Engineer: The target is an ArsR-type helix-turn-helix domain protein from Bacillota, and the site spans two helical stretches, a pair of strands and nearby loops. The binder is an antibody Fv.

Target sequence: MNDHKSFQTCVKIYKALGEPTRLRIVQLLGRHGELSCMELLERLQLSAGSTVSHHLRLLLDCDLLALRKEGTYHYYSLQEQMLRQYAPAIAPDHGETEPTGG

Starting design: VH: QVQLVQSGAEVKKPGASVKVSCKAFGYTSTDDNVHWVRQAPGQGLEWVGWIDPDSGETNYAQKFQGRVTMTRDTSISTAYMELSRLRSDDTAVYYCARTDVFIDAIDIWGQGTMVTVSS VL: DIQMTQSPSSVSASVGDRVTIACRASESIKFDLNWYQQRPGKAPQLLIYAASFLHSGVPSRFSGSGSGTDFTLTINSLQPEDFATYYCQQMMDNPMTFGGGTKLEIK

Co-folded model of the target and the binder:
Amino acid sequence: MNDHKSFQTCVKIYKALGEPTRLRIVQLLGRHGELSCMELLERLQLSAGSTVSHHLRLLLDCDLLALRKEGTYHYYSLQEQMLRQYAPAIAPDHGETEPTGG
Amino acid sequence: QVQLVQSGAEVKKPGASVKVSCKAFGYTSTDDNVHWVRQAPGQGLEWVGWIDPDSGETNYAQKFQGRVTMTRDTSISTAYMELSRLRSDDTAVYYCARTDVFIDAIDIWGQGTMVTVSS
Amino acid sequence: DIQMTQSPSSVSASVGDRVTIACRASESIKFDLNWYQQRPGKAPQLLIYAASFLHSGVPSRFSGSGSGTDFTLTINSLQPEDFATYYCQQMMDNPMTFGGGTKLEIK
């Protein structure tokens, strides 16, 4: 947090994490490593009218997620280094064996 | 917002080829698959195939295998579909379309290119 | 290939009516089913993805349901702009396939 750019990045990350669905996405990716959009939808059990694309876009825009393409599907993973740097209190403690993906 | 702009209408004779272009504007499009979908007059939607603009990988519906070639030029954000050995039942509007990477669904469509095959 | 069967092929309805359109897949596609609206002379527009999720900007009178092989699009309280053709589409497996369409006409 030593320059203007780092401060603005921190603001974006905390705004992105300040929403229950986005926190749940972070928790799911921390636990599972890598999930597709369809796998996230299945696990989140969102109601009709929810916009998962909005949530994923916000998390990607602040570099909390990484994206990998395979065929027609996109797979999301948590950029844990970014989370540990800017929001360590929210970063999952991965005492479990979930080192796959990103 | 991504916008897809296609090349203009074409009139072709049976046996000829047609090459339709699809240019992306407003956002980088090199990481989404580009789908091609056609619609004959008064008929439903028919998937032709897709191209991955990053890798050049393609997947074609079996009906078009051997007659369709999809290519791209990433330097100008443009995808192409070429259909050869045209016949009258290839008369259709040809759409290019892209997936939204966040929902894995086709959501941005070009305006369509009418291809008329007549003798 | 996964075949998508829509019914009915056409329906006549009045403004304010509720309309239900069915789509059946020849094998399970879980919930990887999209719905599109196409107005005459226009490109299709995405209404619903993953069987039940409204695309951005789509009015709440549209809803989708189903999983596996049987899916439904419901339009509550039809508006004049809803008279169009509707297509279901699976993205589970190549080739991507569409239903035959349902034309919604004013009565």

Analyst: Every structure and effect on binding here is a computational prediction, not a measurement. Numbering is sequential along each chain; binder residues carry VH or VL, and unprefixed residues are the target's. The parent sequence is the best design so far.

Engineer: Evaluate VH D32S/D104M against the starting design.

Analyst: It probably underperforms by a wide margin, with no reliable pose. In the parent, VH D104 rests against Y73 and hydrogen-bonds to the backbone and side chain of H74, while VH D32 only grazes K69 and H74. Methionine cannot replace those bonds, a plausible cause, though neither swap is isolated.

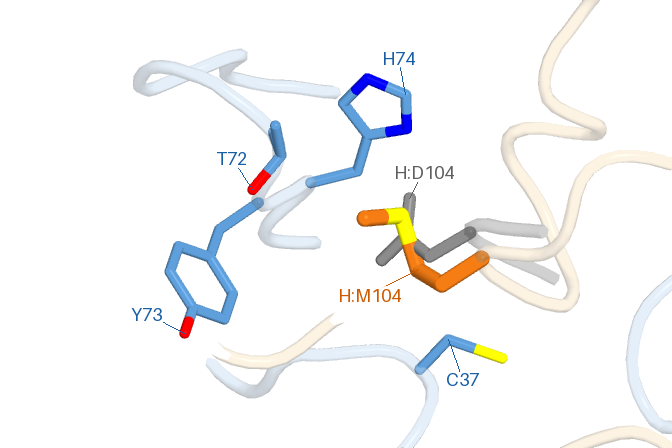
VH D104M near Y73 and H74, with the old side chain gray, the new one orange and target residues blue. Here and below, any dashes link polar atoms that lie close in one sampled model; the description keeps to bonds found in a majority of the models.

Engineer: Does VL D93R favour or disfavour binding?

Analyst: It is predicted to do neither, so the parent stays. Neither side chain makes a lasting target contact from this CDR-L3 position, which may explain why reversing the charge is tolerated.

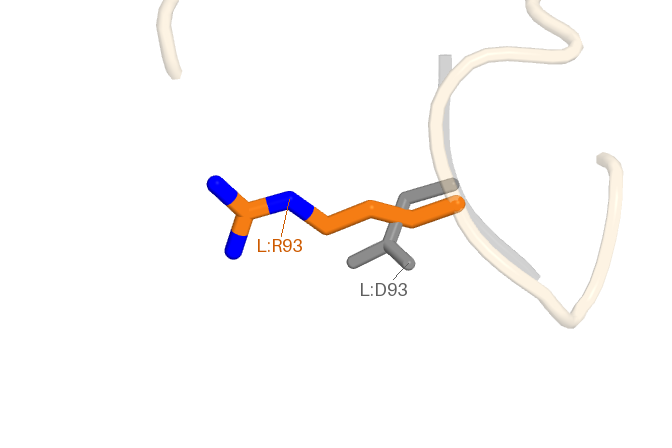
VL D93R, with no target residue close enough to draw.

Engineer: True or false: VL Y49R would impair recognition.

Analyst: True, predicted recognition falls sharply, and no dependable pose emerges. This framework tyrosine only brushes S50, V52 and S53, so its contacts don't explain so large a loss.

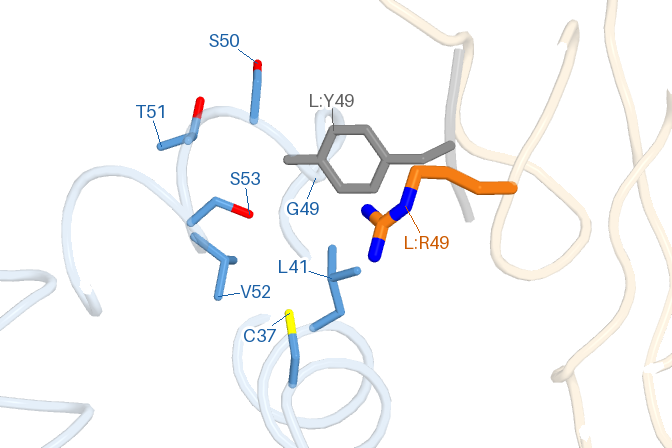
VL Y49R near L41, S50, V52 and S53.

Engineer: Following VH D31T/V101M, how does binding compare with the parent sequence?

Analyst: It is predicted to bind better, and both swaps carry forward. In CDR-H1, VH T31 keeps the backbone hydrogen bond to K69 and adds a bond to H74. In CDR-H3, VH M101 retains valine's packing against L67 and H74 and its backbone bond to Y76, adding another to H74. Either swap could be responsible.

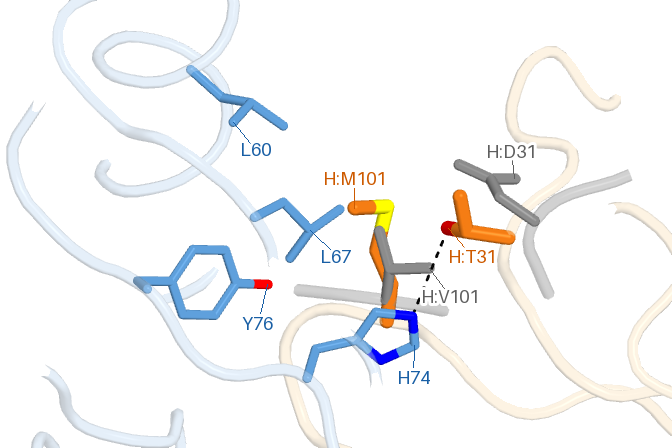
VH D31T/V101M beside L67, H74 and Y76.

Engineer: Evaluate VL F31I against that new parent.

Analyst: It probably outperforms it by a lot, and becomes the parent sequence. The CDR-L1 phenylalanine lies against M38 and E42; isoleucine also reaches L41, suggesting that a compact, branched hydrophobe fits this helix better. VL F53 gains packing against A48, and VL L54 a backbone-to-backbone bond with it, although VH T31 loses K69 and VH M101 loses L67.

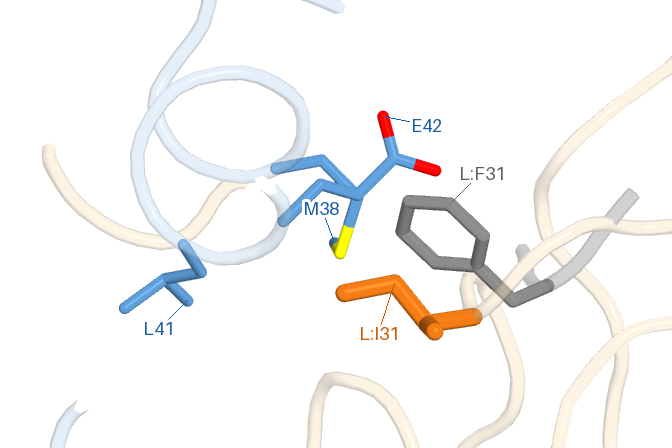
VL F31I against M38, L41 and E42.

Engineer: Comment on whether VH W50N/M101L favours binding.

Analyst: It strongly disfavours modelled binding, leaving no trustworthy pose. In the parent, VH W50 in CDR-H2 covers the G71 and T72 turn, and VH M101 bonds to H74 through its backbone. Asparagine offers much less surface than tryptophan, but the leucine may contribute too.

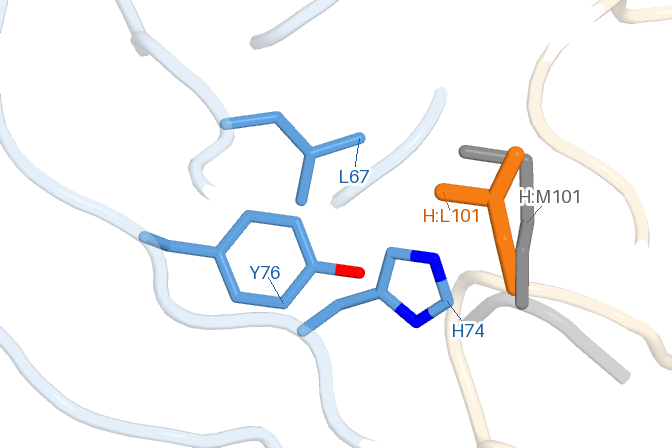
VH M101L near L67, H74 and Y76.

Engineer: True or false: VL I31F/M92L would impair recognition.

Analyst: True, and the predicted loss is large. Restoring phenylalanine gives up the L41 contact, while VL Y49 also leaves L41 and VL L54 loses its bond to A48. VL position 92 only skims Y73 with either residue. Since VL F31I helps on its own, its reversal is the likelier cause.

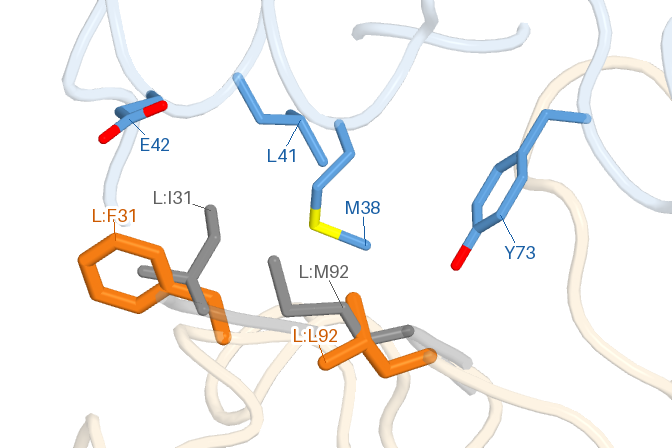
VL I31F/M92L with M38, L41, E42 and Y73.

Engineer: Following VH D104S/VL Y49G, how does the design compare?

Analyst: It is expected to bind far worse, and cannot be placed with confidence. Serine removes the carboxylate that engages H74, and glycine removes the ring now resting on L41. Either loss could matter.

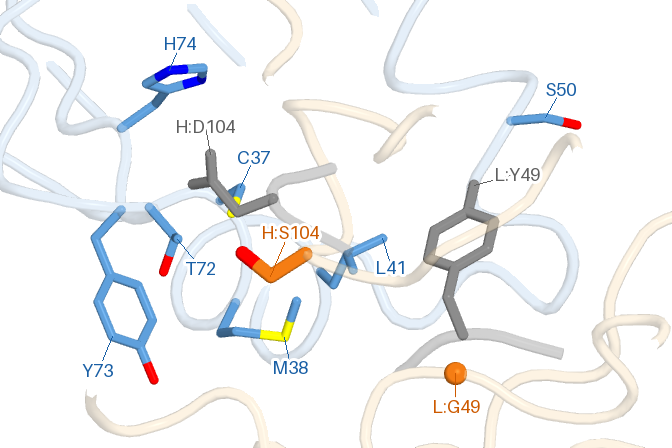
VH D104S/VL Y49G near L41, Y73 and H74.

Engineer: Evaluate VH D104E.

Analyst: It probably underperforms the parent sequence. Glutamate keeps the bond to the H74 backbone but loses the side-chain bond and the Y73 packing. VH D32 picks up K69 and H74, yet the bonds from VH T31 to H74 and VL D32 to Y73 disappear. With charge unchanged, aspartate's shorter reach appears to be what suits this strand.

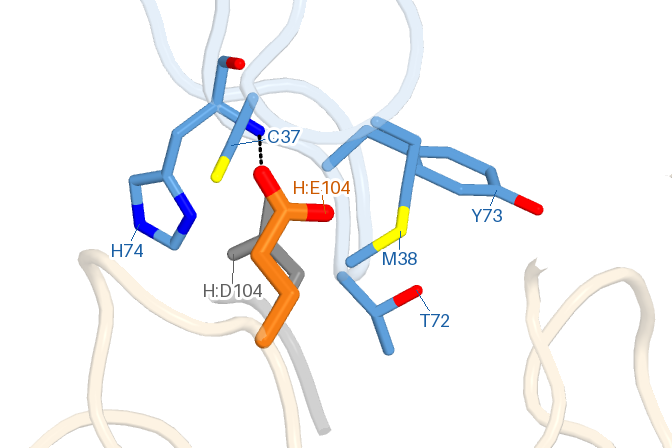
VH D104E beside T72, Y73 and H74.

Engineer: Does VH T31P/D104K favour or disfavour binding?

Analyst: It heavily disfavours predicted binding, with no credible pose. Both original residues hydrogen-bond to H74. Proline lacks threonine's hydroxyl, and lysine replaces a short acceptor with a long, positive donor, so both may disrupt that network.

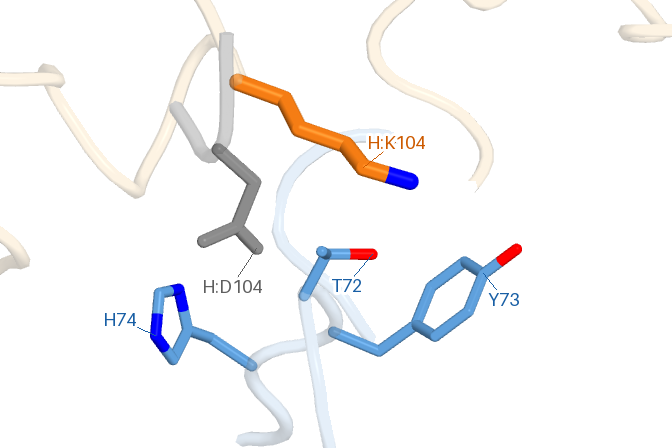
VH D104K near T72, Y73 and H74.

Engineer: True or false: VH F102W/VL L54G would impair recognition.

Analyst: True, computed recognition is impaired. Tryptophan keeps phenylalanine's contacts with S53, L56, R57 and L60 and adds Y76, but VL G54 loses the backbone bond to A48. Glycine may loosen CDR-L2, or tryptophan may fit awkwardly; this pair cannot tell us which.

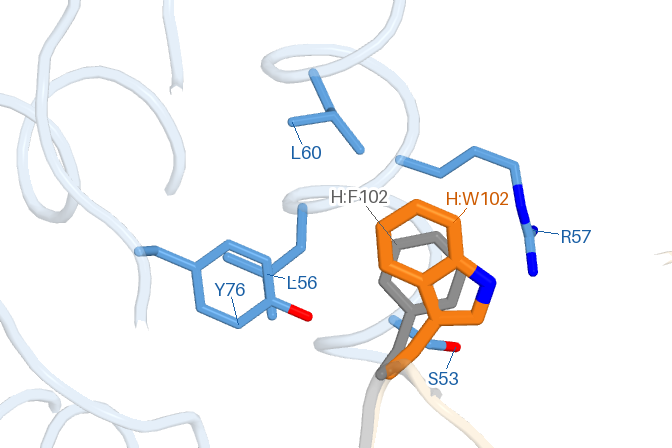
VH F102W among S53, L56, R57, L60 and Y76.

Engineer: Following VH M101N/F102L, how does binding compare?

Analyst: It is predicted to be worse. VH N101 touches H74 without the former backbone bond. VH L102 keeps S53 and R57 and gains a backbone bond to Y76, but loses L56 and L60. Reduced hydrophobic cover may matter, as may the lost bond from VH T31 to H74.

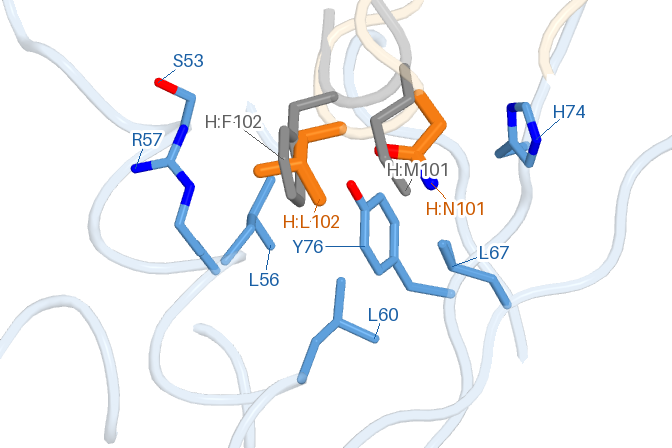
VH M101N/F102L near L56, R57, L60, H74 and Y76.

Engineer: Evaluate VL S52W.

Analyst: It probably underperforms the parent. Serine and tryptophan alike hardly reach A48 from CDR-L2, and VH M101 regains L67, so the contacts leave the decline unexplained.

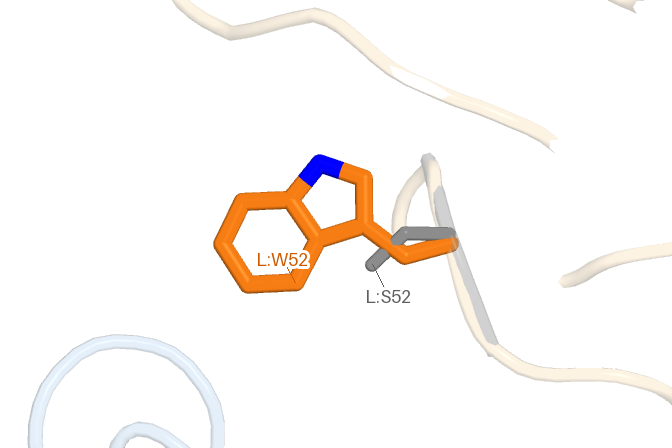
VL S52W, with no target residue near enough to draw.

Engineer: Comment on whether VH F102P favours binding.

Analyst: Predicted binding is about level, so the parent stays. Proline keeps S53, L56 and R57 and trades L60 for Y76, while the backbone bond of VH M101 moves from H74 to R57. An aromatic ring is apparently not essential here.

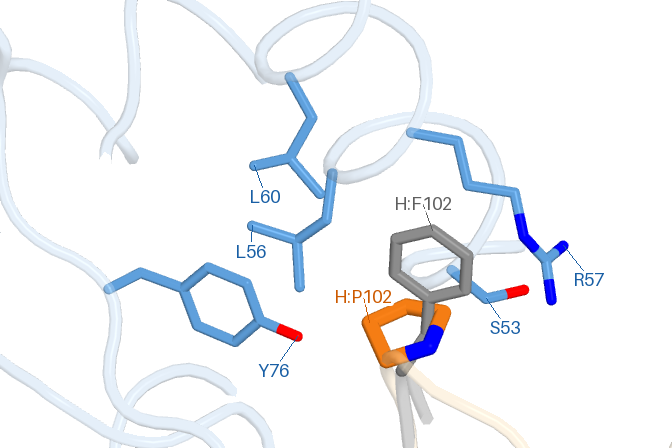
VH F102P beside S53, L56, R57, L60 and Y76.

Engineer: True or false: VL A50Y would impair recognition.

Analyst: True, recognition is expected to suffer. Alanine touches M38, and tyrosine adds C37 and L41. However, VL Y49 loses L41 and VL L54 loses its A48 bond, suggesting that the larger ring displaces its neighbours.

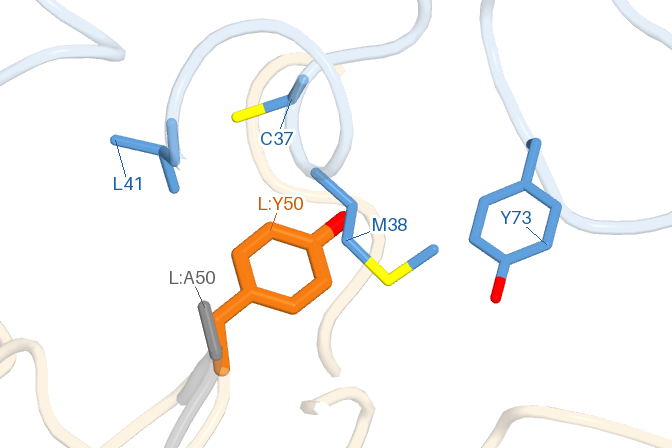
VL A50Y near C37, M38 and L41.

Engineer: Following VH D104K/VL F53L, how does the design compare?

Analyst: It is predicted to bind far worse, without a reliable pose. Lysine again removes the aspartate that holds H74, while leucine replaces a ring spanning L41, L46, S47 and A48. The leucine's own effect is unknown.

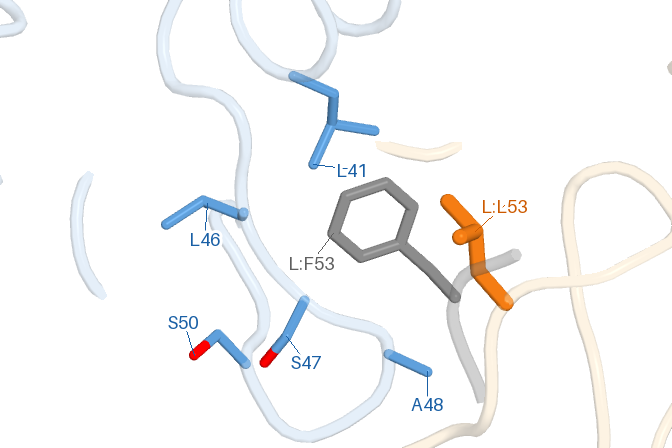
VL F53L near L41, L46, S47 and A48.

Engineer: Evaluate VH T31L/D32E.

Analyst: It probably matches the parent sequence, which stays. VH L31 gives up threonine's bond to H74 and makes a backbone bond to K69. VH E32 bonds to H74, which aspartate only grazes, so one position may compensate for the other.

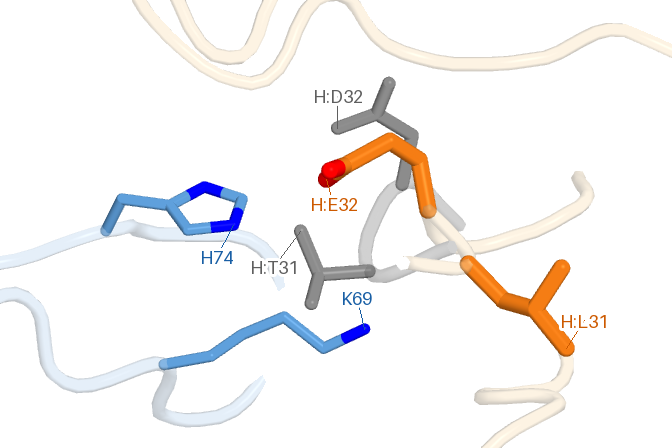
VH T31L/D32E beside K69 and H74.

Engineer: Does VL S52R/M92D favour or disfavour binding?

Analyst: It favours predicted binding, and both swaps are kept. Where serine only brushes A48, VL R52 hydrogen-bonds to the L46 backbone, plausibly because its long side chain can reach a loop carbonyl. VL D92, like methionine, scarcely meets Y73. The new bond is suggestive, but neither swap is tested alone.

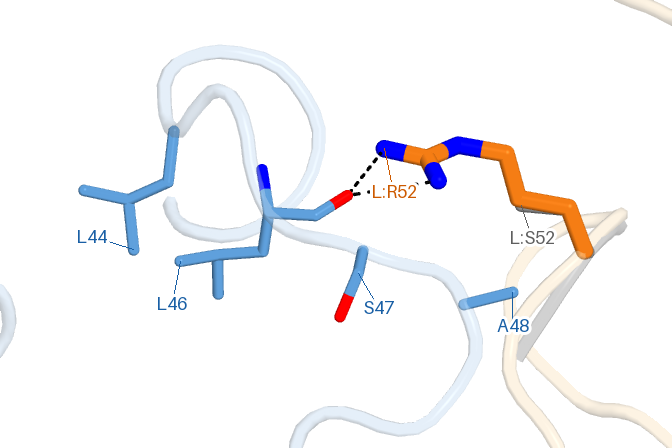
VL S52R near L46, S47 and A48.

Engineer: Which design is best overall?

Analyst: The one carrying VH D31T/V101M and VL F31I/S52R/M92D. It is predicted to bind far better than the start, with a confidently modelled interface.

Final design: VH: QVQLVQSGAEVKKPGASVKVSCKAFGYTSTTDNVHWVRQAPGQGLEWVGWIDPDSGETNYAQKFQGRVTMTRDTSISTAYMELSRLRSDDTAVYYCARTDMFIDAIDIWGQGTMVTVSS VL: DIQMTQSPSSVSASVGDRVTIACRASESIKIDLNWYQQRPGKAPQLLIYAARFLHSGVPSRFSGSGSGTDFTLTINSLQPEDFATYYCQQMDDNPMTFGGGTKLEIK

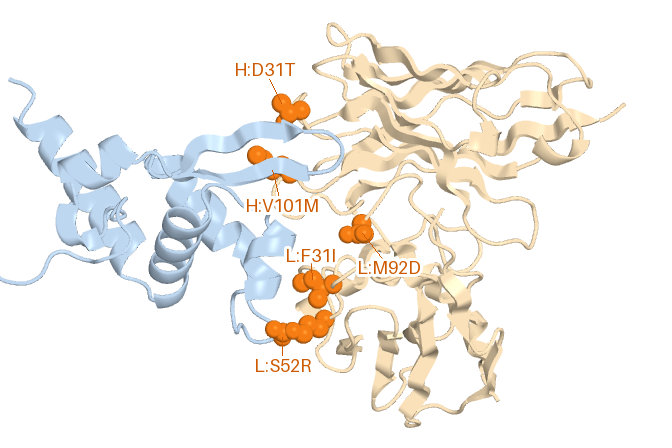
The final complex, with the target pale blue, the binder pale orange and side chains that differ from the start as orange spheres.

Engineer: What does this target want from a binder?

Analyst: Along the strands, the predictions favour precise polar contacts, especially aspartate at VH 104 against Y73 and H74. VL D32 and the VL M91 backbone bond to Y73, the VH M101 backbone bonds to H74, VH N33 and VH D52 hold K69, and VH W50 covers the turn.

On the helices, they favour well-fitted hydrophobes: isoleucine at VL 31, tyrosine at VL 49 and a small alanine at VL 50 around M38 and L41, with phenylalanine or proline at VH 102 against L56 and R57. The intervening loop takes the VL F53 ring and offers its backbone to VL R52 and VL L54.

They argue against lengthening VH 104 and against bulky aromatics at VL 31, 50 or 52. Every design that removes the acid at VH 104 or the tyrosine at VL 49 fares far worse, though mostly alongside a second swap. Extra contacts at one position are no gain in themselves, particularly when its neighbours lose theirs.